# Design review: an antibody Fv against the ribonuclease 3 DRBM domain

The target was the DRBM domain of ribonuclease 3 from Francisella tularensis subsp. mediasiatica.

Target sequence (residues cited without a prefix): DSKSKLQEILLQNALSLPEYSIETIDGKDHEQQFTVVAVSKDLNLRVKAQGTSRKKAEQKTAEKMIEMLSQ

Starting Fv (heavy chain H: and light chain L:, each numbered sequentially): VH: QVQLVQSGAEVKKPGASVKVSCKASGYTFTISTMHWVRQAPGQGLEWMGYIFMNRGYTEYNQKFKDRVTMTRDTSTSTVYMELSSLRSEDTAVYYCARMEFPDTRFDYWGQGTLVTVSS VL: DVVMTQSPLSLPVTLGQPASISCRSSQSLLSSNGIAYLHWFQQRPGQSPRRLIYKASNRDSGVPDRFSGSGSGTDFTLKISRVEAEDVGVYYCSQTFQVVTTFGGGTKVEIK

All structures and effects on binding were computed with a model rather than measured.

## Step 1: L:Y37->T

L:Y37, in CDR-L1, lay against target K41. With threonine there, predicted binding was reduced, and the starting design remained the incumbent. The variant could not be placed reliably; threonine was probably too short to substitute for the ring.

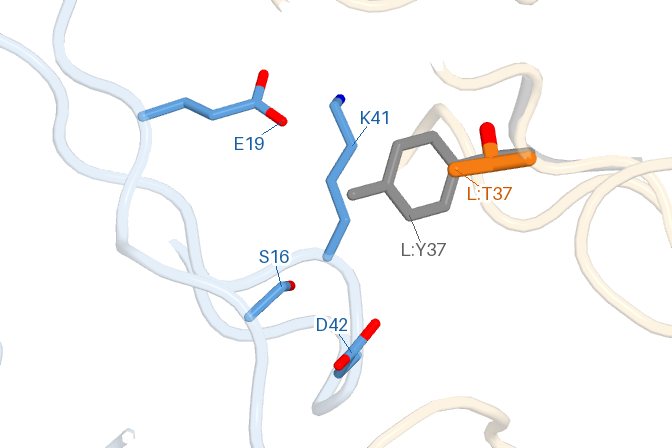
L:Y37->T overlaid on the earlier pose, with the old side chain gray, the new one orange and target S16, E19, K41 and D42 blue. Throughout, dashed lines are the polar contacts of just the one model drawn; the description keeps to bonds found in a majority of the models.

## Step 2: L:Y37->N

The same tyrosine beside K41 became asparagine. This variant was expected to be a weaker binder and was dropped. Again no dependable pose emerged, suggesting that a small polar group could not replace the ring's packing surface.

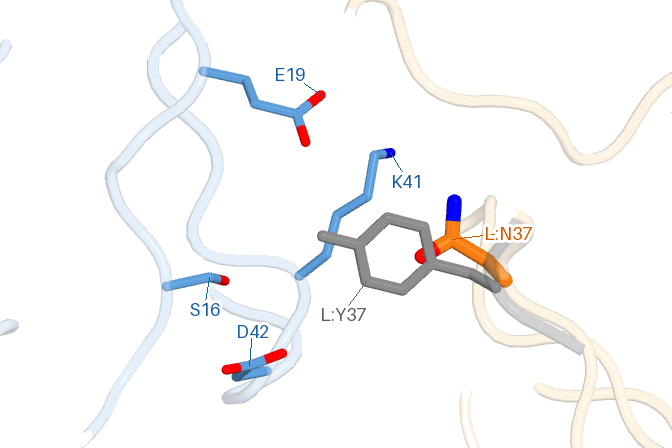
L:Y37->N overlaid on the earlier pose, near target S16, E19, K41 and D42.

## Step 3: H:Y50->N

H:Y50, in CDR-H2, touched N44 and hydrogen-bonded to its backbone. The modelled interface improved greatly, making this variant the incumbent. H:N50 bonded to the N44 side chain, H:T33 bonded to the L43 backbone, H:E59 formed a salt bridge with R46 and H:P102 reached A14, although H:N54 lost its packing against L69. The smaller residue probably let the heavy chain settle closer.

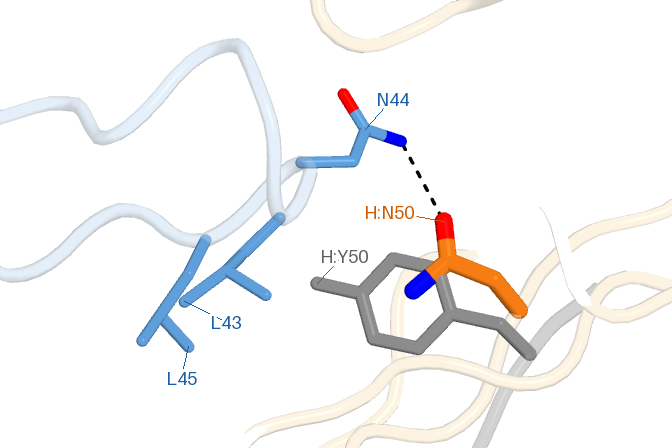
H:Y50->N with target L43, N44 and L45.

## Step 4: L:F97->Y

L:F97, in CDR-L3, held K41 through packing and a hydrogen bond from its own backbone. Predicted binding was essentially unchanged, so the incumbent stayed. Tyrosine kept both contacts, its hydroxyl apparently adding nothing.

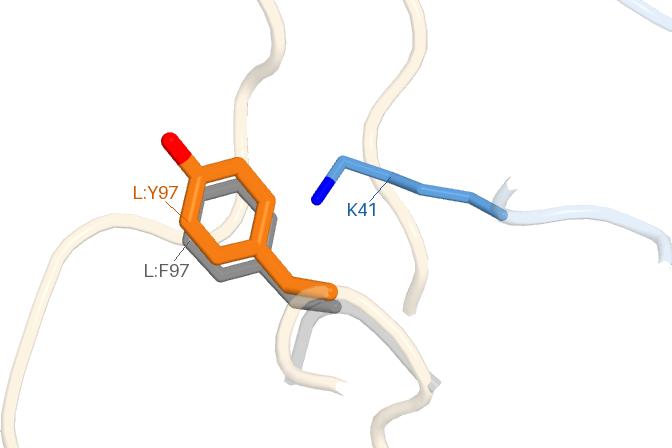
L:F97->Y beside target K41.

## Step 5: H:F52->K

H:F52, in CDR-H2, rested on L43, L45 and L69. The modelled interface deteriorated sharply, and lysine was rejected. It touched L45 and bonded to the L43 backbone, but the other packing vanished, as did the bonds from H:T33 to L43 and L:S31 to E19. Burying a charge among leucines was probably costly.

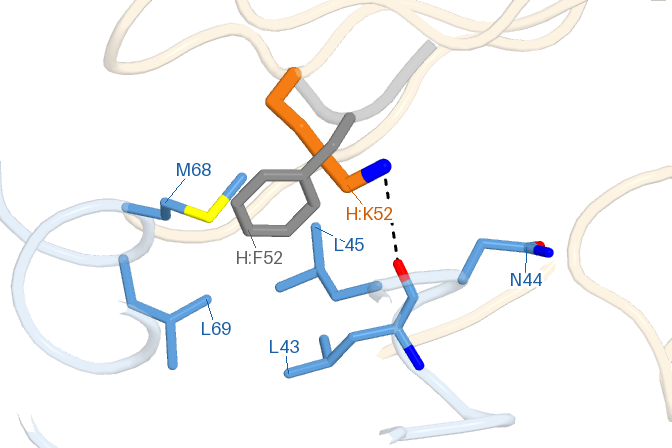
H:F52->K among target L43, N44, L45, M68 and L69.

## Step 6: L:S32->R

L:S32, in CDR-L1, only grazed E19. The variant was expected to bind about as well as the incumbent and was not adopted. The arginine sat near the similarly charged target R54, while H:R55 gained a hydrogen bond to S70. Solvent exposure may have softened the repulsion.

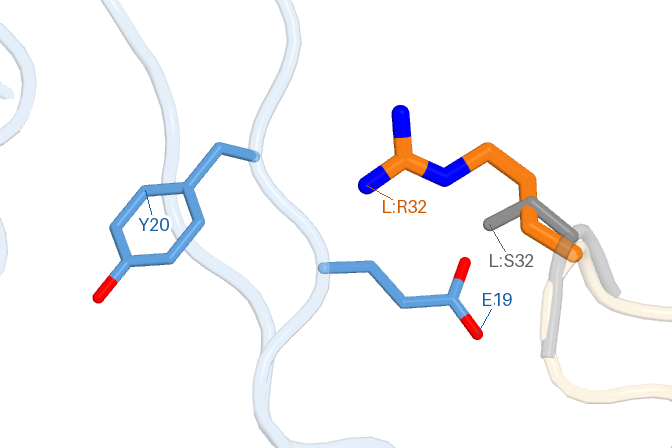
L:S32->R near target E19 and Y20.

## Step 7: H:P102->S

H:P102, in CDR-H3, contacted A14 and L15. The modelled interface held level, and proline stayed. Serine traded that packing for a hydrogen bond to the A14 backbone, and H:R55 again bonded to S70. Gains and losses plausibly cancelled.

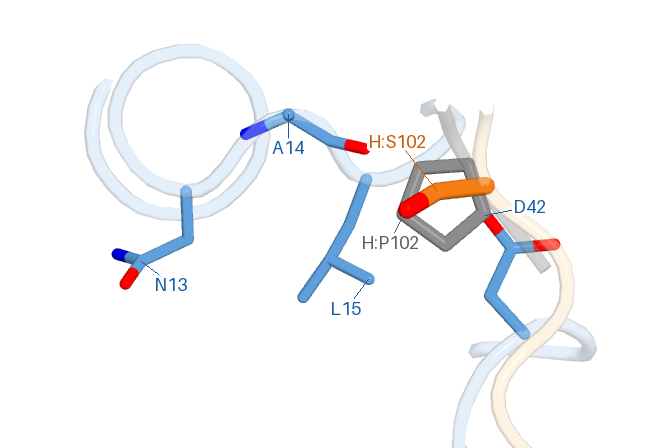
H:P102->S with target N13, A14, L15 and D42.

## Step 8: H:F52->L, H:R55->K and L:S31->D

H:F52 covered L43, L45 and L69, while nearby H:R55 touched M68 and bonded to the E67 backbone. In CDR-L1, L:S31 hydrogen-bonded to E19. Predicted binding was improved, and all three replacements entered the incumbent.

H:L52 lay against L45, M68 and L69, and H:K55 kept M68 while forming a salt bridge with E67. L:D31 put a like charge beside E19, yet L:S32 gained backbone and side-chain hydrogen bonds to that glutamate. H:N54 regained its L69 packing, and H:P102 loosened from A14. The new polar contacts may have outweighed the repulsion, but no replacement could be credited alone.

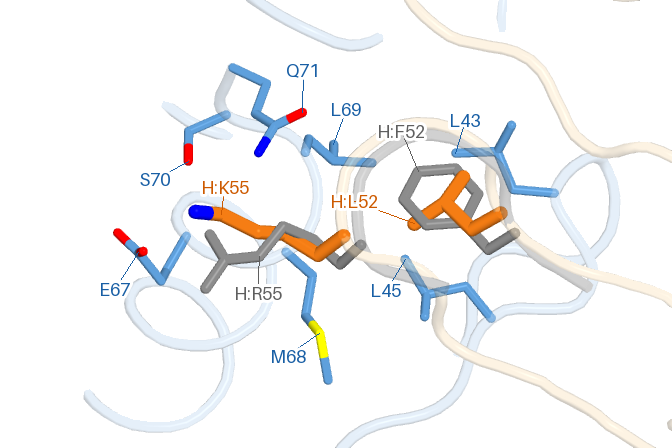
H:R55->K and H:F52->L with target L43, L45, E67, M68 and L69.

## Step 9: H:N54->Y, H:P102->L and L:K55->M

H:N54, in CDR-H2, touched L69 and bonded to its backbone, and H:P102 brushed A14. L:K55, in CDR-L2, made a hydrogen bond to S16 and a salt bridge with D42. The combination was expected to be a much weaker binder and was discarded. The model found no trustworthy pose. Removing polar partners or adding bulk could have been responsible, but the effects were inseparable.

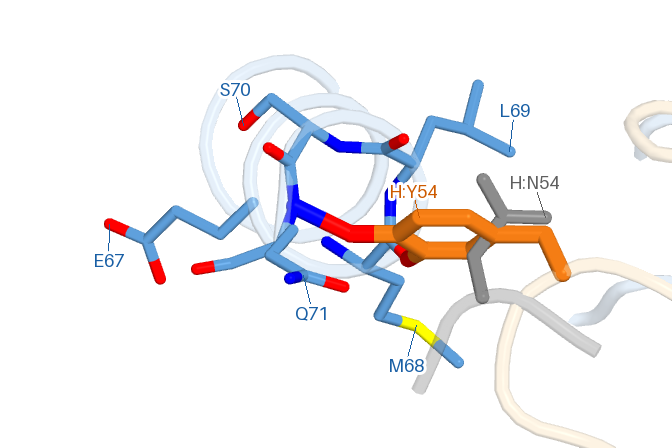
H:N54->Y with target E67, M68, L69, S70 and Q71.

## Step 10: H:F101->L

H:F101, in CDR-H3, leaned on L15 and D42. Leucine left predicted binding about the same and was not kept. It made only glancing contact with A14, suggesting that the ring's packing had contributed little.

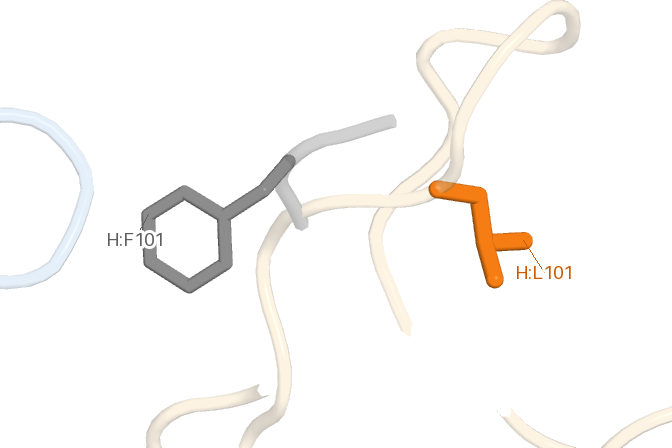
H:F101->L, with the old binder overlaid on the new pose.

## Step 11: L:Y37->K

In the incumbent, L:Y37 touched K41 and hydrogen-bonded to S16. The modelled interface deteriorated with lysine, so tyrosine stayed. L:K37 still reached K41, but neither it nor L:K55 bonded to S16, and L:S32 lost its bonds to E19. A flexible positive side chain beside K41 may have unsettled the neighbouring loops.

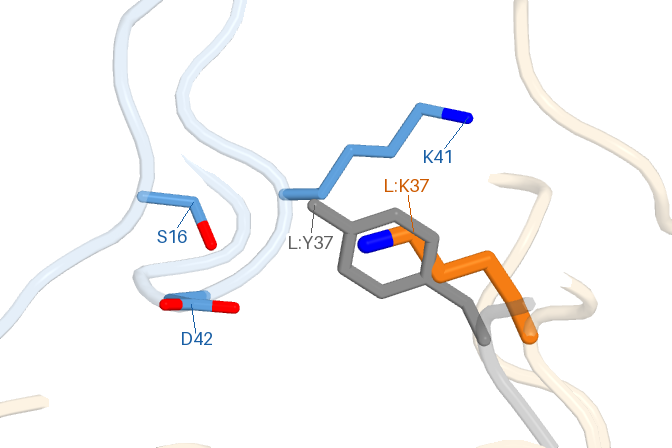
L:Y37->K near target S16, K41 and D42.

## Step 12: L:V99->K

L:V99, in CDR-L3, lay against R46 and bonded through its backbone to N44. The variant was expected to be a stronger binder and became the incumbent. Lysine preserved both contacts; the L:F97 backbone gained a hydrogen bond to R46, while H:Y57 lost one to the R46 backbone. A better fit around R46 was possible, though the contacts did not clearly explain the gain.

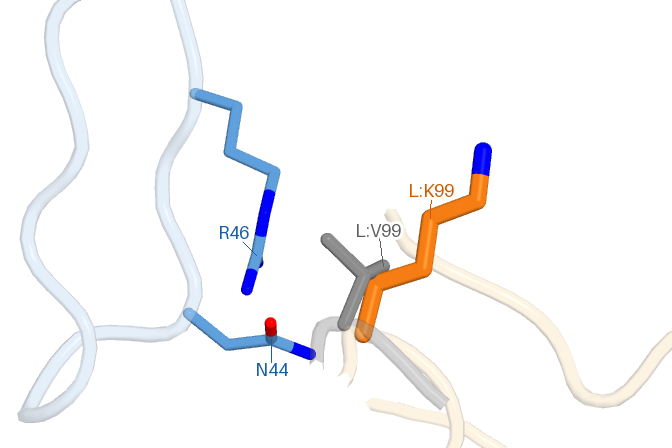
L:V99->K beside target N44 and R46.

## Step 13: L:D31->R

L:D31 sat against E19, both carrying negative charge. Predicted binding was greatly reduced by arginine, and aspartate was retained. Despite the prospect of a salt bridge, no reliable pose was found. Arginine may have been too bulky, or repelled by nearby K41 and R46.

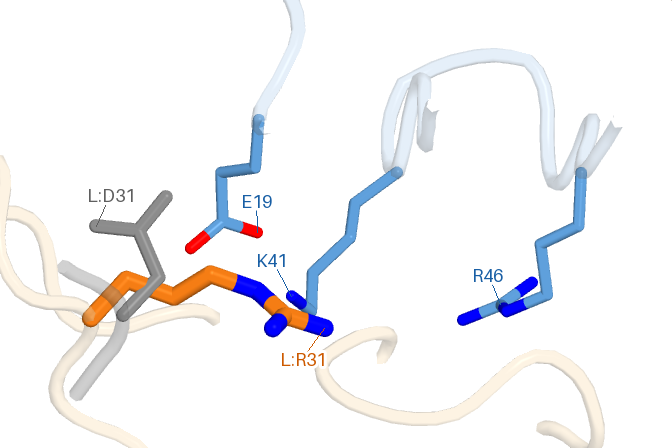
L:D31->R overlaid on the earlier pose, near target E19, K41 and R46.

## Step 14: H:F101->Y

By now H:F101 only skimmed A14 and D42. Tyrosine made no appreciable difference to the modelled interface, and the incumbent stood. It had no persistent target contact, although H:P102 gained packing against N13. The position again appeared peripheral.

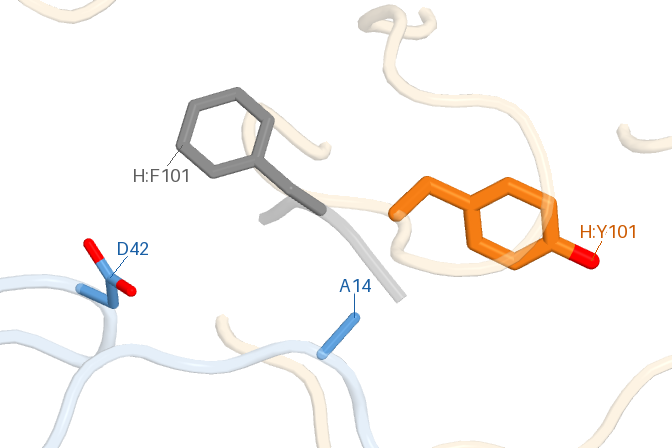
H:F101->Y near target A14 and D42.

## Step 15: L:K99->G

L:K99 rested on R46, with its backbone bonded to N44. The modelled interface deteriorated severely, so lysine remained. Glycine made only faint contact with V39, N44, L45 and R46. The bonds from L:F97 to R46 and L:K55 to S16 disappeared, along with L:D31 packing against E19. New contacts from H:H35 and L:T101 to N44, and L:Y37 to S16, did not compensate. Removing the side chain probably cost packing and loosened the loop.

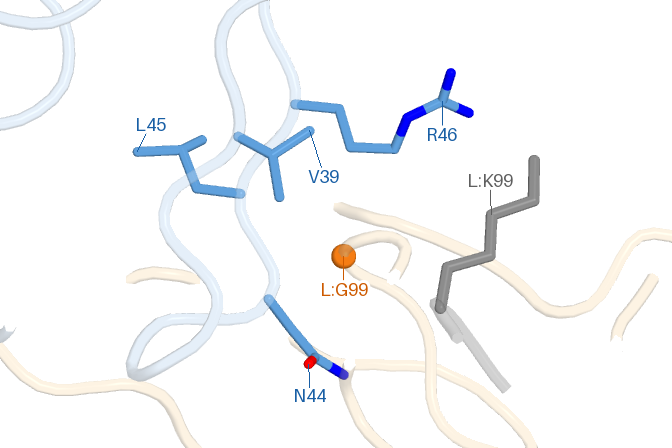
L:K99->G with target V39, N44, L45 and R46.

## Step 16: L:Y37->H

L:Y37 still lay against K41. Predicted binding was practically unchanged with histidine, which was not carried forward. It kept the K41 contact. Since threonine, asparagine and lysine had all fared worse, a flat aromatic ring seemed to be what mattered.

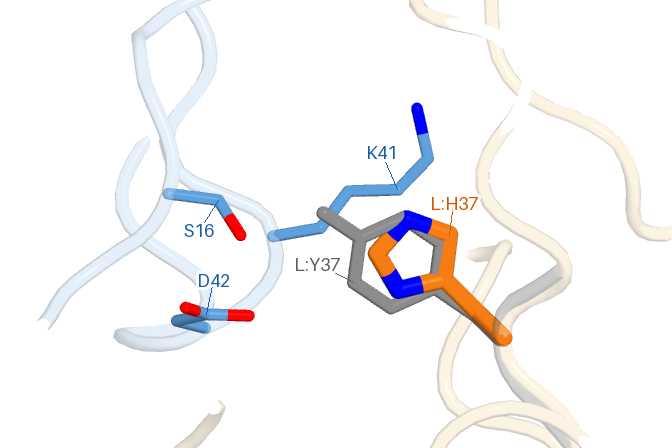
L:Y37->H near target S16, K41 and D42.

## Step 17: L:S32->D

L:S32 hydrogen-bonded to E19 through both backbone and side chain. The variant was expected to be a comparable binder, leaving the incumbent in place. Aspartate kept the backbone bond but brought a like charge near E19, while H:T30 gained a bond to N13. The side chain here seemed to matter little.

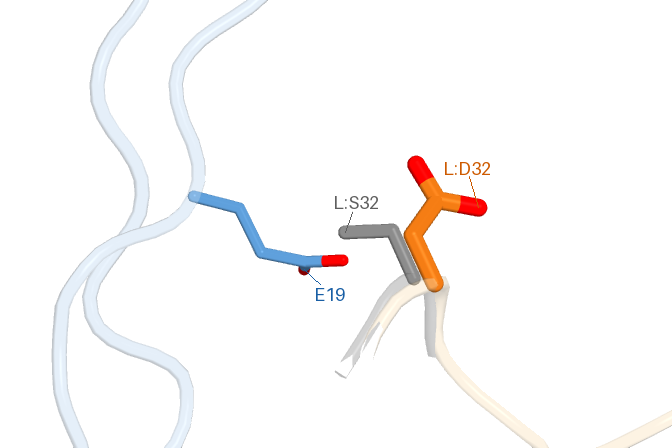
L:S32->D beside target E19.

## The final design and what the predictions favored

The best design came from step 12 and carried H:Y50->N, H:F52->L, H:R55->K, L:S31->D and L:V99->K. Its interface was modelled with confidence, and it was expected to be a much stronger binder than the start.

Final sequence: VH: QVQLVQSGAEVKKPGASVKVSCKASGYTFTISTMHWVRQAPGQGLEWMGNILMNKGYTEYNQKFKDRVTMTRDTSTSTVYMELSSLRSEDTAVYYCARMEFPDTRFDYWGQGTLVTVSS VL: DVVMTQSPLSLPVTLGQPASISCRSSQSLLDSNGIAYLHWFQQRPGQSPRRLIYKASNRDSGVPDRFSGSGSGTDFTLKISRVEAEDVGVYYCSQTFQKVTTFGGGTKVEIK

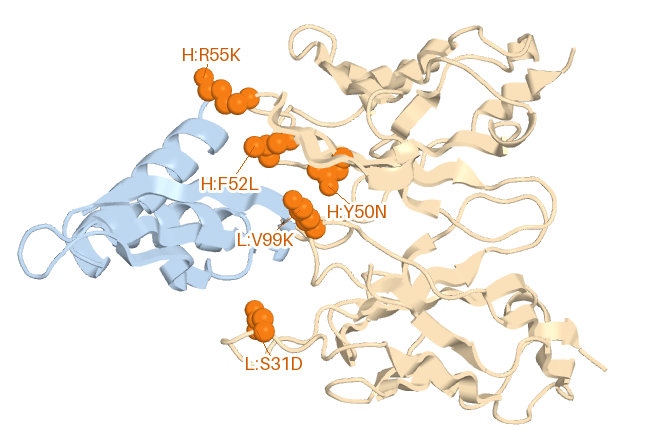
The final complex, with the target pale blue, the binder pale orange and side chains differing from the start as orange spheres.

In the heavy chain, the predictions favored hydrophobic cover for L43, L45, M68 and L69, supplied by H:I31, H:L52 and H:Y57. Polar partners bordered this patch: H:T33 and H:N54 for the target backbone, H:K55 for E67, and compact H:N50 for N44, the largest predicted gain from a single replacement.

In the light chain, they favored rings at L:Y37 and L:F97 against K41, and a side chain able to pack against R46, with L:K99 the best tried. The preferred design also paired L:K55 with S16 and D42, and placed L:D31 and L:S32 at E19. H:F101 and L:S32 tolerated varied side chains, and H:P102 accepted serine.

The predictions argued against charge in place of H:L52, non-aromatic replacements for L:Y37, arginine for L:D31, glycine for L:K99, and the combination of H:N54->Y, H:P102->L and L:K55->M. Simple charge matching was a poor guide near E19 and R46, where the favored design placed like charges side by side.